Nanobody mutations against putative uridine kinase C227.14

The target was putative uridine kinase C227.14 from Schizosaccharomyces pombe.

Target sequence: MALQVDAPDVSSYDELYNRAVELLKHQQRVLIGLAGGPGSGKSTLCAILAKAWNERFGSEIVKIIPMDGFHYSLEELDRFDNPEKARALRGAEWTFDADLFYSLVRLMKKITDRELYAPSFDHAIGDPVVDDICVEPKNRILIFEGNYLLLNKPPWSDACKLYDIKAYLPVEHSVARARVAHRHLVSGLCATEEEAIERTDRNDMINLTFVEKNMVTPDIVLQQLRLKTVKTSSL

Starting nanobody, numbered sequentially rather than by an antibody scheme: QWQLVESGGGLVQAGGSLRLSCTASGFTFSRYYMGWYRQTAGNEREWVAWITWGGKTIYADSVKGRFTISRDNAKNTVYLQMNSLKPEDTAVYYCAAIPEPGDYDYWGQGTPVTVSS

Co-folded model of the target and the binder:
Amino acid sequence: MALQVDAPDVSSYDELYNRAVELLKHQQRVLIGLAGGPGSGKSTLCAILAKAWNERFGSEIVKIIPMDGFHYSLEELDRFDNPEKARALRGAEWTFDADLFYSLVRLMKKITDRELYAPSFDHAIGDPVVDDICVEPKNRILIFEGNYLLLNKPPWSDACKLYDIKAYLPVEHSVARARVAHRHLVSGLCATEEEAIERTDRNDMINLTFVEKNMVTPDIVLQQLRLKTVKTSSL
Amino acid sequence: QWQLVESGGGLVQAGGSLRLSCTASGFTFSRYYMGWYRQTAGNEREWVAWITWGGKTIYADSVKGRFTISRDNAKNTVYLQMNSLKPEDTAVYYCAAIPEPGDYDYWGQGTPVTVSS
């Protein structure tokens, strides 16, 4: 990551850590559901937390499992009633295989004594990669991260019953909009700034609002990272 | 109601081979790991092998290199190829979906395997 992080208020991160460590005294595995909408910076935060916590423990106790691996594949989207719409609105809640995600959460909760595998997402190909993430018994803290982890709609809400800790990373809408539109330009998904903003408003901002209006109450609300501006973050 | 039906067991001499099959119904097979367990009289079921929904395989140390698990999602079937069989492999073999569909354990009839010395 080329971005630098300002020294944020870390009290909420310390609270999350302390709760997880307390639970580890009584159970082999702790599941954290960490939600944040598009443009929230949840993936960056999770990477920072995992690195810091693993260093503090002196072991690879934390494993991150992104929800991205649970996108329906492009082939699967092509079998939807309106495949063009499904591809165009990819990222909306219904374009993820929520049942497979719930199956994984149940699996990771129940089985702690052998290696297990989770899918990832390859952004270059634009599709999931099965069995790409290895979870081992030493990974006693699992951080699931994604848009819809705290959604109050089955099966997402069923998975919420299995997380030991529900965490949410809020983002101001203007910040999210700018970050997501910029990402669309840089990735080549959109050719112009006007196109990127229109796509962001039509898709990502609708998804953000949907999450905000339909989520369960989190246990912890996390403070936003303050990312230093490096030429690319102002959009 | 979901079901798992094991088959292919029998009597075989030490050093021989058997292929077990398990056909599943009543749940979306491709969304589950599938696995094999075995049980001898008076003992708890012992894990033998799992296969992920993507086909990656995981084995108990006692069977590594001798047993191969595979799956055919189109047929809702999981297989266990058992080679270089030993008398200590004698057991009733069961397949399982992991995690189990619903909130309870289900076990089929199993398929008995006897390995003679």
């Amino acid at each position: 990551m080329a971005l630098q992080v300002d020294a944020p208020d870390v009290s909420s991160y310390d609270e999350l850590y302390n709760r997880a460590v307390e639970l580890l005294k009584h159970q082999q595995r702790v599941l954290i559901g960490l939600a944040g909408g598009p443009g929230s910076g949840k993936s960056t935060l999770c990477a920072i937390l995992a690195k810091a916590w693993n260093e503090r423990f002196g072991s690879e106790i934390v494993k991150i499992i992104p929800m991205d691996g649970f996108h329906y594949s492009l082939e699967e989207l092509d079998r939807f009633d309106n495949p063009e719409k499904a591809r165009a609105l990819r990222g909306a809640e219904w374009t993820f295989d929520a049942d497979l995600f719930y199956s994984l959460v149940r699996l990771m909760k129940k089985i702690t004594d052998r290696e297990l595998y989770a899918p990832s997402f390859d952004h270059a190909i634009g599709d999931p990669v099965v069995d790409d993430i290895c979870v081992e018994p030493k990974n006693r803290i699992l951080i699931f991260e994604g848009n819809y982890l705290l959604l109050n709609k089955p099966p997402w809400s069923d998975a919420c019953k299995l997380y030991d800790i529900k965490a949410y990373l809020p983002v101001e809408h203007s910040v999210a909009r700018a970050r997501v539109a910029h990402r669309h330009l840089v990735s080549g998904l959109c050719a112009t700034e006007e196109e990127a903003i229109e796509r962001t408003d039509r898709n990502d901002m609708i998804n953000l609002t949907f999450v905000e209006k339909n989520m369960v109450t989190p246990d912890i609300v996390l403070q936003q990272l303050r990312l230093k501006t490096v030429k690319t973050s102002s959009l | 109601q979901w079901q798992l039906v094991e088959s292919g067991g029998g009597l075989v001499q030490a050093g021989g081979s058997l292929r077990l099959s398990c056909t599943a119904s009543g749940f979306t097979f491709s969304r589950y790991y599938m696995g094999w367990y075995r049980q001898t009289a008076g003992n708890e079921r012992e894990w033998v092998a799992w296969i992920t929904w993507g086909g990656k395989t995981i084995y108990a140390d006692s069977v590594k290199g001798r047993f191969t698990i595979s799956r055919d999602n189109a047929k809702n079937t999981v297989y266990l190829q058992m080679n270089s069989l030993k008398p200590e492999d004698t057991a009733v073999y069961y397949c399982a979906a992991i995690p189990e569909p619903g909130d309870y354990d289900y076990w089929g009839q199993g398929t008995p395997v006897t390995v003679s010395s």

All structures and binding outcomes here were computed, and none was measured.

1. The first round made R31N, K56S and I98Y in the starting nanobody, and predicted binding was far weaker. In the baseline, R31 formed a salt bridge with target D97, lay against D99 and L100, and made a backbone hydrogen bond to S103. Binder K56 rested on target Y117 and D131, and binder I98 on target L107. The mutant could not be placed reliably, so its contacts were unknown. Removing two positive charges beside target aspartates was a plausible cause, though no mutation was isolated.

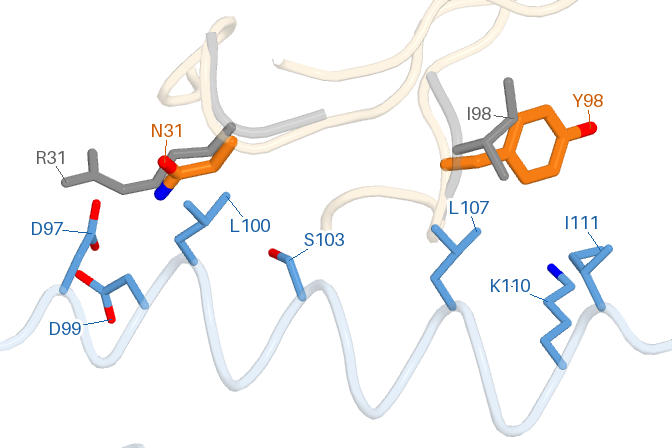
R31N and I98Y near target D97, D99, L100 and L107, with old side chains in gray, new ones in orange and target residues in blue. Each close-up shows one of several predicted models, with close polar atoms joined by dashes; the text counts only contacts that most of the models share.

2. W53S, G54R and P99W, again made in the starting design, caused the modelled interface to deteriorate severely. W53 had covered target L100 and L104, G54 had made a backbone hydrogen bond to target D131, and P99 had sat against target R106 and L107. No trustworthy pose emerged here either. Stripping away a hydrophobic ring while adding bulk at two compact positions may have spoiled the fit, and the baseline stayed as it was.

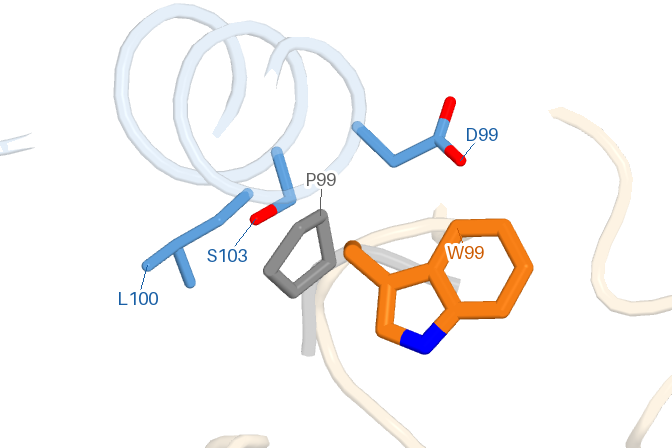
P99W near target D99, L100 and S103, with the old binder laid onto the new pose.

3. With S30R, W50F and A96V, the modelled interaction got stronger. S30 had no stable partner, whereas R30 formed a salt bridge with target D97. At binder position 50, the smaller ring kept target I111 and R114 but let go of L116, while position 96 stayed out of steady contact. The added charge pair was the likeliest source of the gain, although the mutations were not separated. All three entered the baseline.

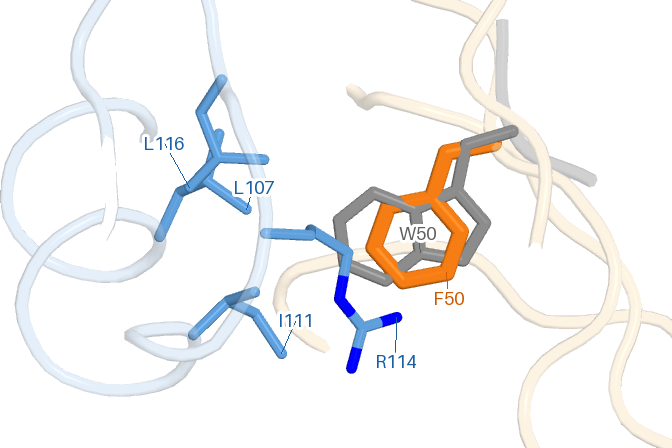
W50F beside target L107, I111, R114 and L116.

4. Y33M, W53V and I98L together were computed to be highly unfavorable. Y33 had touched target L107 and L116 and hydrogen-bonded to the backbone of Y117, but methionine kept only L116. V53 lost target L100 and L104 and merely grazed V130 and D131. L98 only brushed target L107, where isoleucine had engaged both L107 and I111. Binder R30 and R31 also lost contacts. A new salt bridge from binder D103 to target R106 apparently could not offset these losses, and the set was dropped.

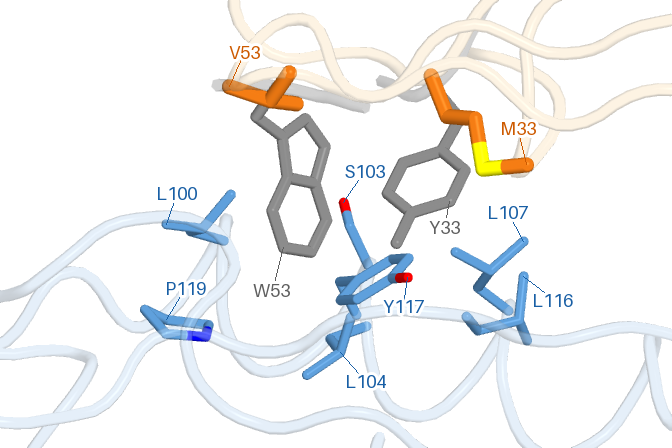
W53V and Y33M with target L100, L104, L107, L116 and Y117.

5. The next round combined the reversion V96A with A97T, and predicted binding was weaker. Neither position had a steady target contact before or after, so direct contacts did not explain it. Elsewhere, binder I58 shifted from target Y117 to R114, and binder D105 gained a salt bridge with target K110. Binder R31 and P99 lost packing against target D99 and S103, respectively. A change at the base of CDR3 may have altered how the loops sat. Neither mutation was kept.

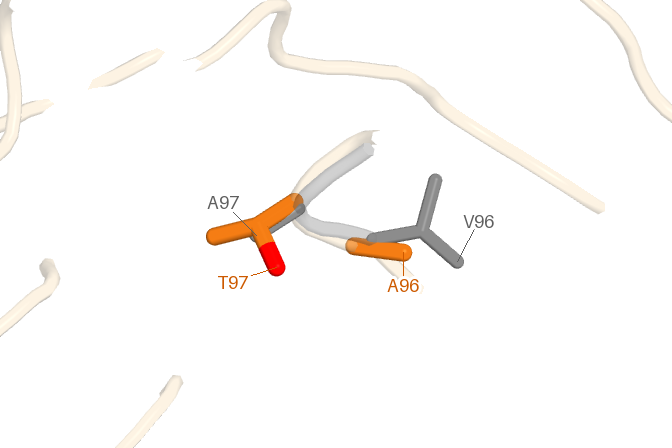
V96A and A97T, with no target residue close enough to be drawn.

6. G35S, W53L and V96A improved the modelled interface. L53 still reached target L104, though it lacked the tryptophan's contact with L100, and binder positions 35 and 96 had no steady partners. Binder T52 and I58 also lost packing against target D131 and Y117, respectively, so the contacts offered no clear reason for the gain. All three mutations joined the baseline. That V96A was tolerated here cast suspicion on A97T in the previous round.

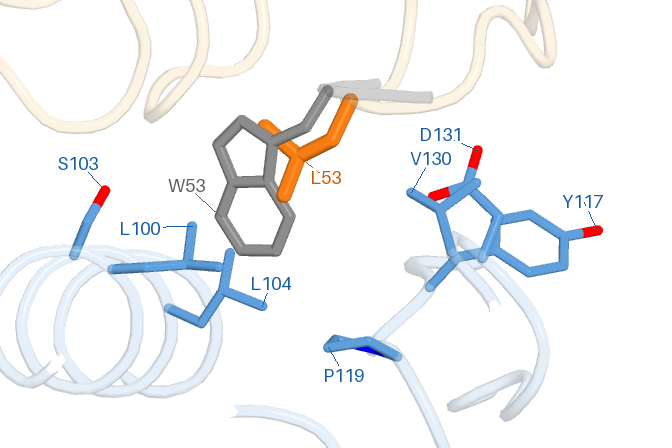
W53L among target L100, L104, Y117, V130 and D131.

7. After R30K, Y33I, T52H and I58N, the modelled interaction got much weaker. In this baseline R30 bridged to both target E76 and D97, whereas K30 ended up near the like charge of target R79. I33 retained target L107 but lost L116 and the backbone bond to Y117. H52 exchanged a hydrogen bond to target D131 for packing against L116 and Y117, and N58 replaced packing against target E115 with a bond to its backbone. Despite some new contacts elsewhere, charge repulsion and the lost polar anchors may have dominated. The baseline was retained.

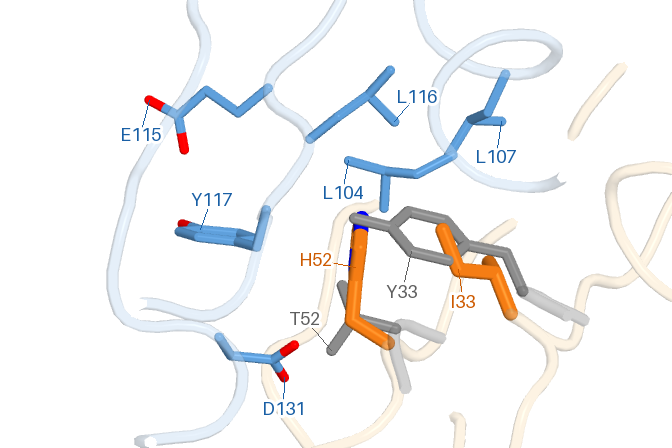
Y33I and T52H near target L107, L116, Y117 and D131.

8. Predicted binding with R31L, F50G and P99Q was far weaker. The baseline's R31 paired with target D97 and D99, its F50 lay against target R114 and L116, and its P99 fitted against target S103, R106 and L107. The mutant's placement was too uncertain to read contacts from. Leucine cannot form salt bridges, glycine offers no side chain for packing, and glutamine lacks proline's rigidity, so any of the three could have contributed. None was carried forward.

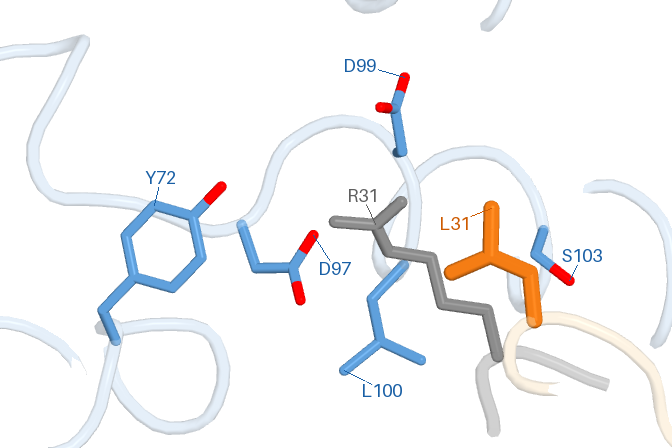
R31L beside target Y72, D97, D99, L100 and S103.

9. Pairing Y33W with the reversion S35G was computed to be unfavorable. W33 contacted target L107, L116 and Y117 but lacked the tyrosine's hydrogen bond to the Y117 backbone, and binder position 35 still had no steady partner. Binder R30 also lost both salt bridges, while binder I58 and G102 picked up contacts. This suggested that a larger ring was no substitute for tyrosine's combination of ring and hydroxyl, although Y33W was not tested alone. The pair was discarded.

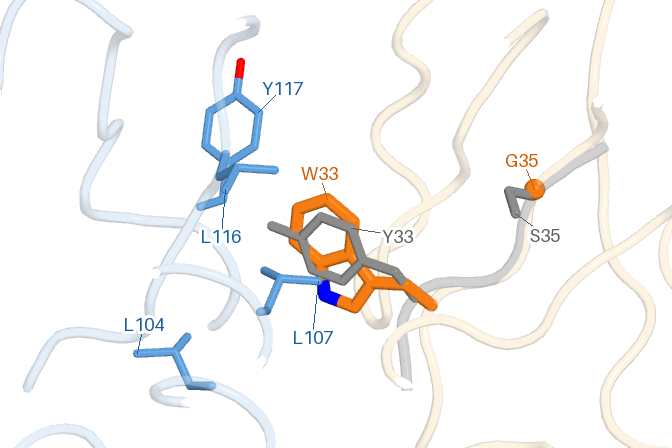
Y33W and S35G with target L104, L107, L116 and Y117.

10. With S35G, L53F, I58Q and Y106H, the modelled interface improved slightly. F53 reached both target L100 and L104, where leucine had reached only L104. Q58 hydrogen-bonded to the backbone of target E115, against which isoleucine had simply rested. Binder positions 35 and 106 made no steady contact, and binder I98 lost its packing against target L107. Broader hydrophobic coverage and the new hydrogen bond were both plausible contributors. This variant became the baseline.

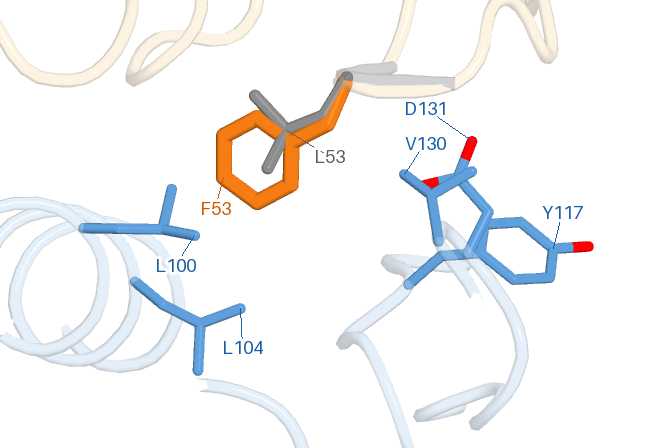
L53F among target L100, L104, Y117, V130 and D131.

11. Y104F alone left predicted binding essentially unchanged. Neither ring at this CDR3 position held a steady contact with the target, so the hydroxyl presumably had little to contribute at the interface. The baseline kept its tyrosine.

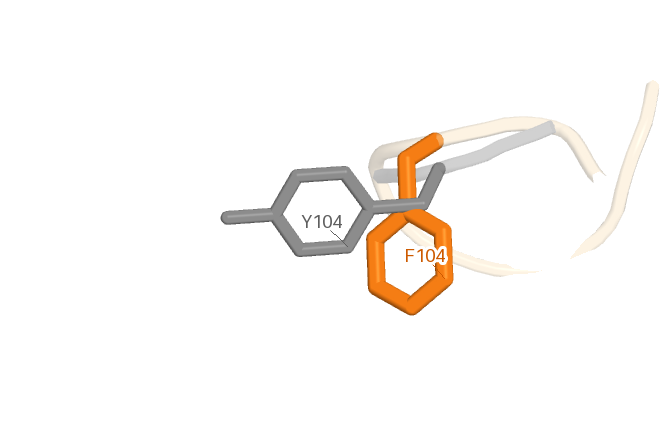
Y104F, with no target residue near enough to be shown.

12. When R31N was made by itself, the modelled interaction got weaker. Asparagine preserved the contact with target L100 and the backbone bond to S103, but lost the salt bridges to D97 and D99 and the packing against D99. Neighboring binder R30 also lost its bridge to target E76. This isolated mutation supported the inference that the acidic patch favored a long, positively charged side chain, and R31 stayed.

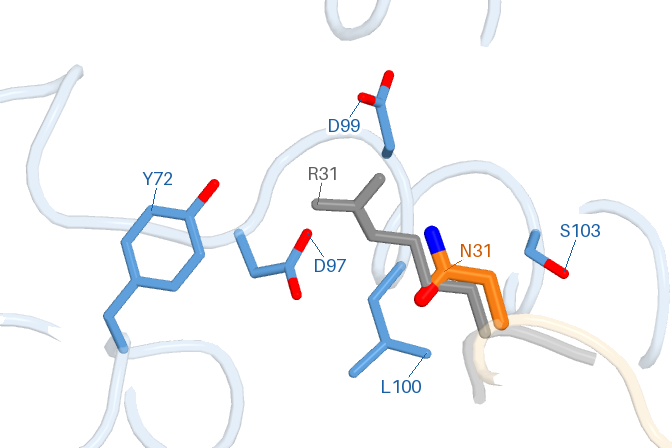
R31N beside target Y72, D97, D99, L100 and S103.

13. Q58H was computed to be slightly unfavorable. Histidine lay against target E115 without making glutamine's hydrogen bond to its backbone. That suggested a modest benefit from the bond, too small to have rescued the N58 variant in round 7. Q58 was retained.

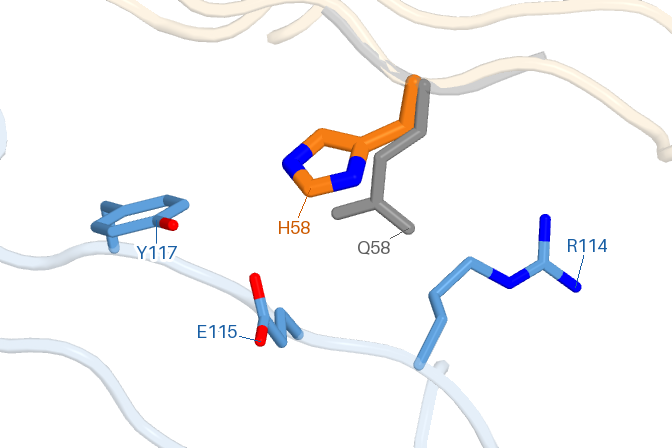
Q58H near target R114, E115 and Y117.

14. With Y32W, the modelled interface deteriorated sharply. Y32 had only skimmed target S103, and W32 made similarly faint contact with S103 and R106. However, binder R31 lost its salt bridge to target D99, and binder P99 lost its contact with target S103. The larger ring may have displaced its neighbors, though the contacts only partly explained so large a drop. The mutation was rejected.

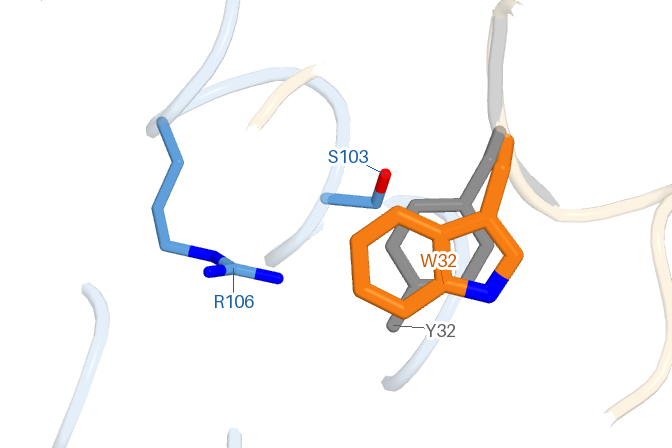
Y32W beside target S103 and R106.

The best design overall came from round 10 and differed from the start by S30R, W50F, W53F, I58Q and Y106H. Its interface was modelled with confidence, and its predicted binding was far stronger than that of the starting nanobody.

Final sequence: QWQLVESGGGLVQAGGSLRLSCTASGFTFRRYYMGWYRQTAGNEREWVAFITFGGKTQYADSVKGRFTISRDNAKNTVYLQMNSLKPEDTAVYYCAAIPEPGDYDHWGQGTPVTVSS

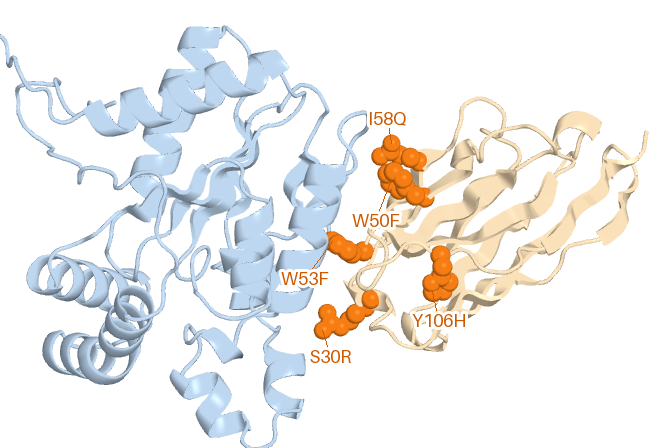
The whole final complex, with the target in pale blue, the binder in pale orange and the side chains that differ from the start as orange spheres.

Taken together, the predictions favored arginines at binder positions 30 and 31, facing the target's acidic E76, D97 and D99. Over the target's leucines they favored substantial hydrophobic side chains: binder F53 on target L100 and L104, binder F50 on target L116 and R114, and binder Y33 on target L107 and L116, with its hydrogen bond to the Y117 backbone. Leucine and tryptophan were also accommodated at position 53.

Around that core, the favored design used binder T52 and G54 to hydrogen-bond to target D131, binder Q58 to reach the backbone of target E115, and binder E100 to pair with target R106 and K110. Binder W47, K56 and P99 supplied further packing.

The clearest things to avoid, each computed in isolation, were asparagine at binder position 31, tryptophan at 32 and, mildly, histidine at 58. The predictions also went against replacing binder Y33, I98 or P99, shrinking position 53 to serine or valine, and putting threonine at 97, although those changes were only seen alongside other mutations.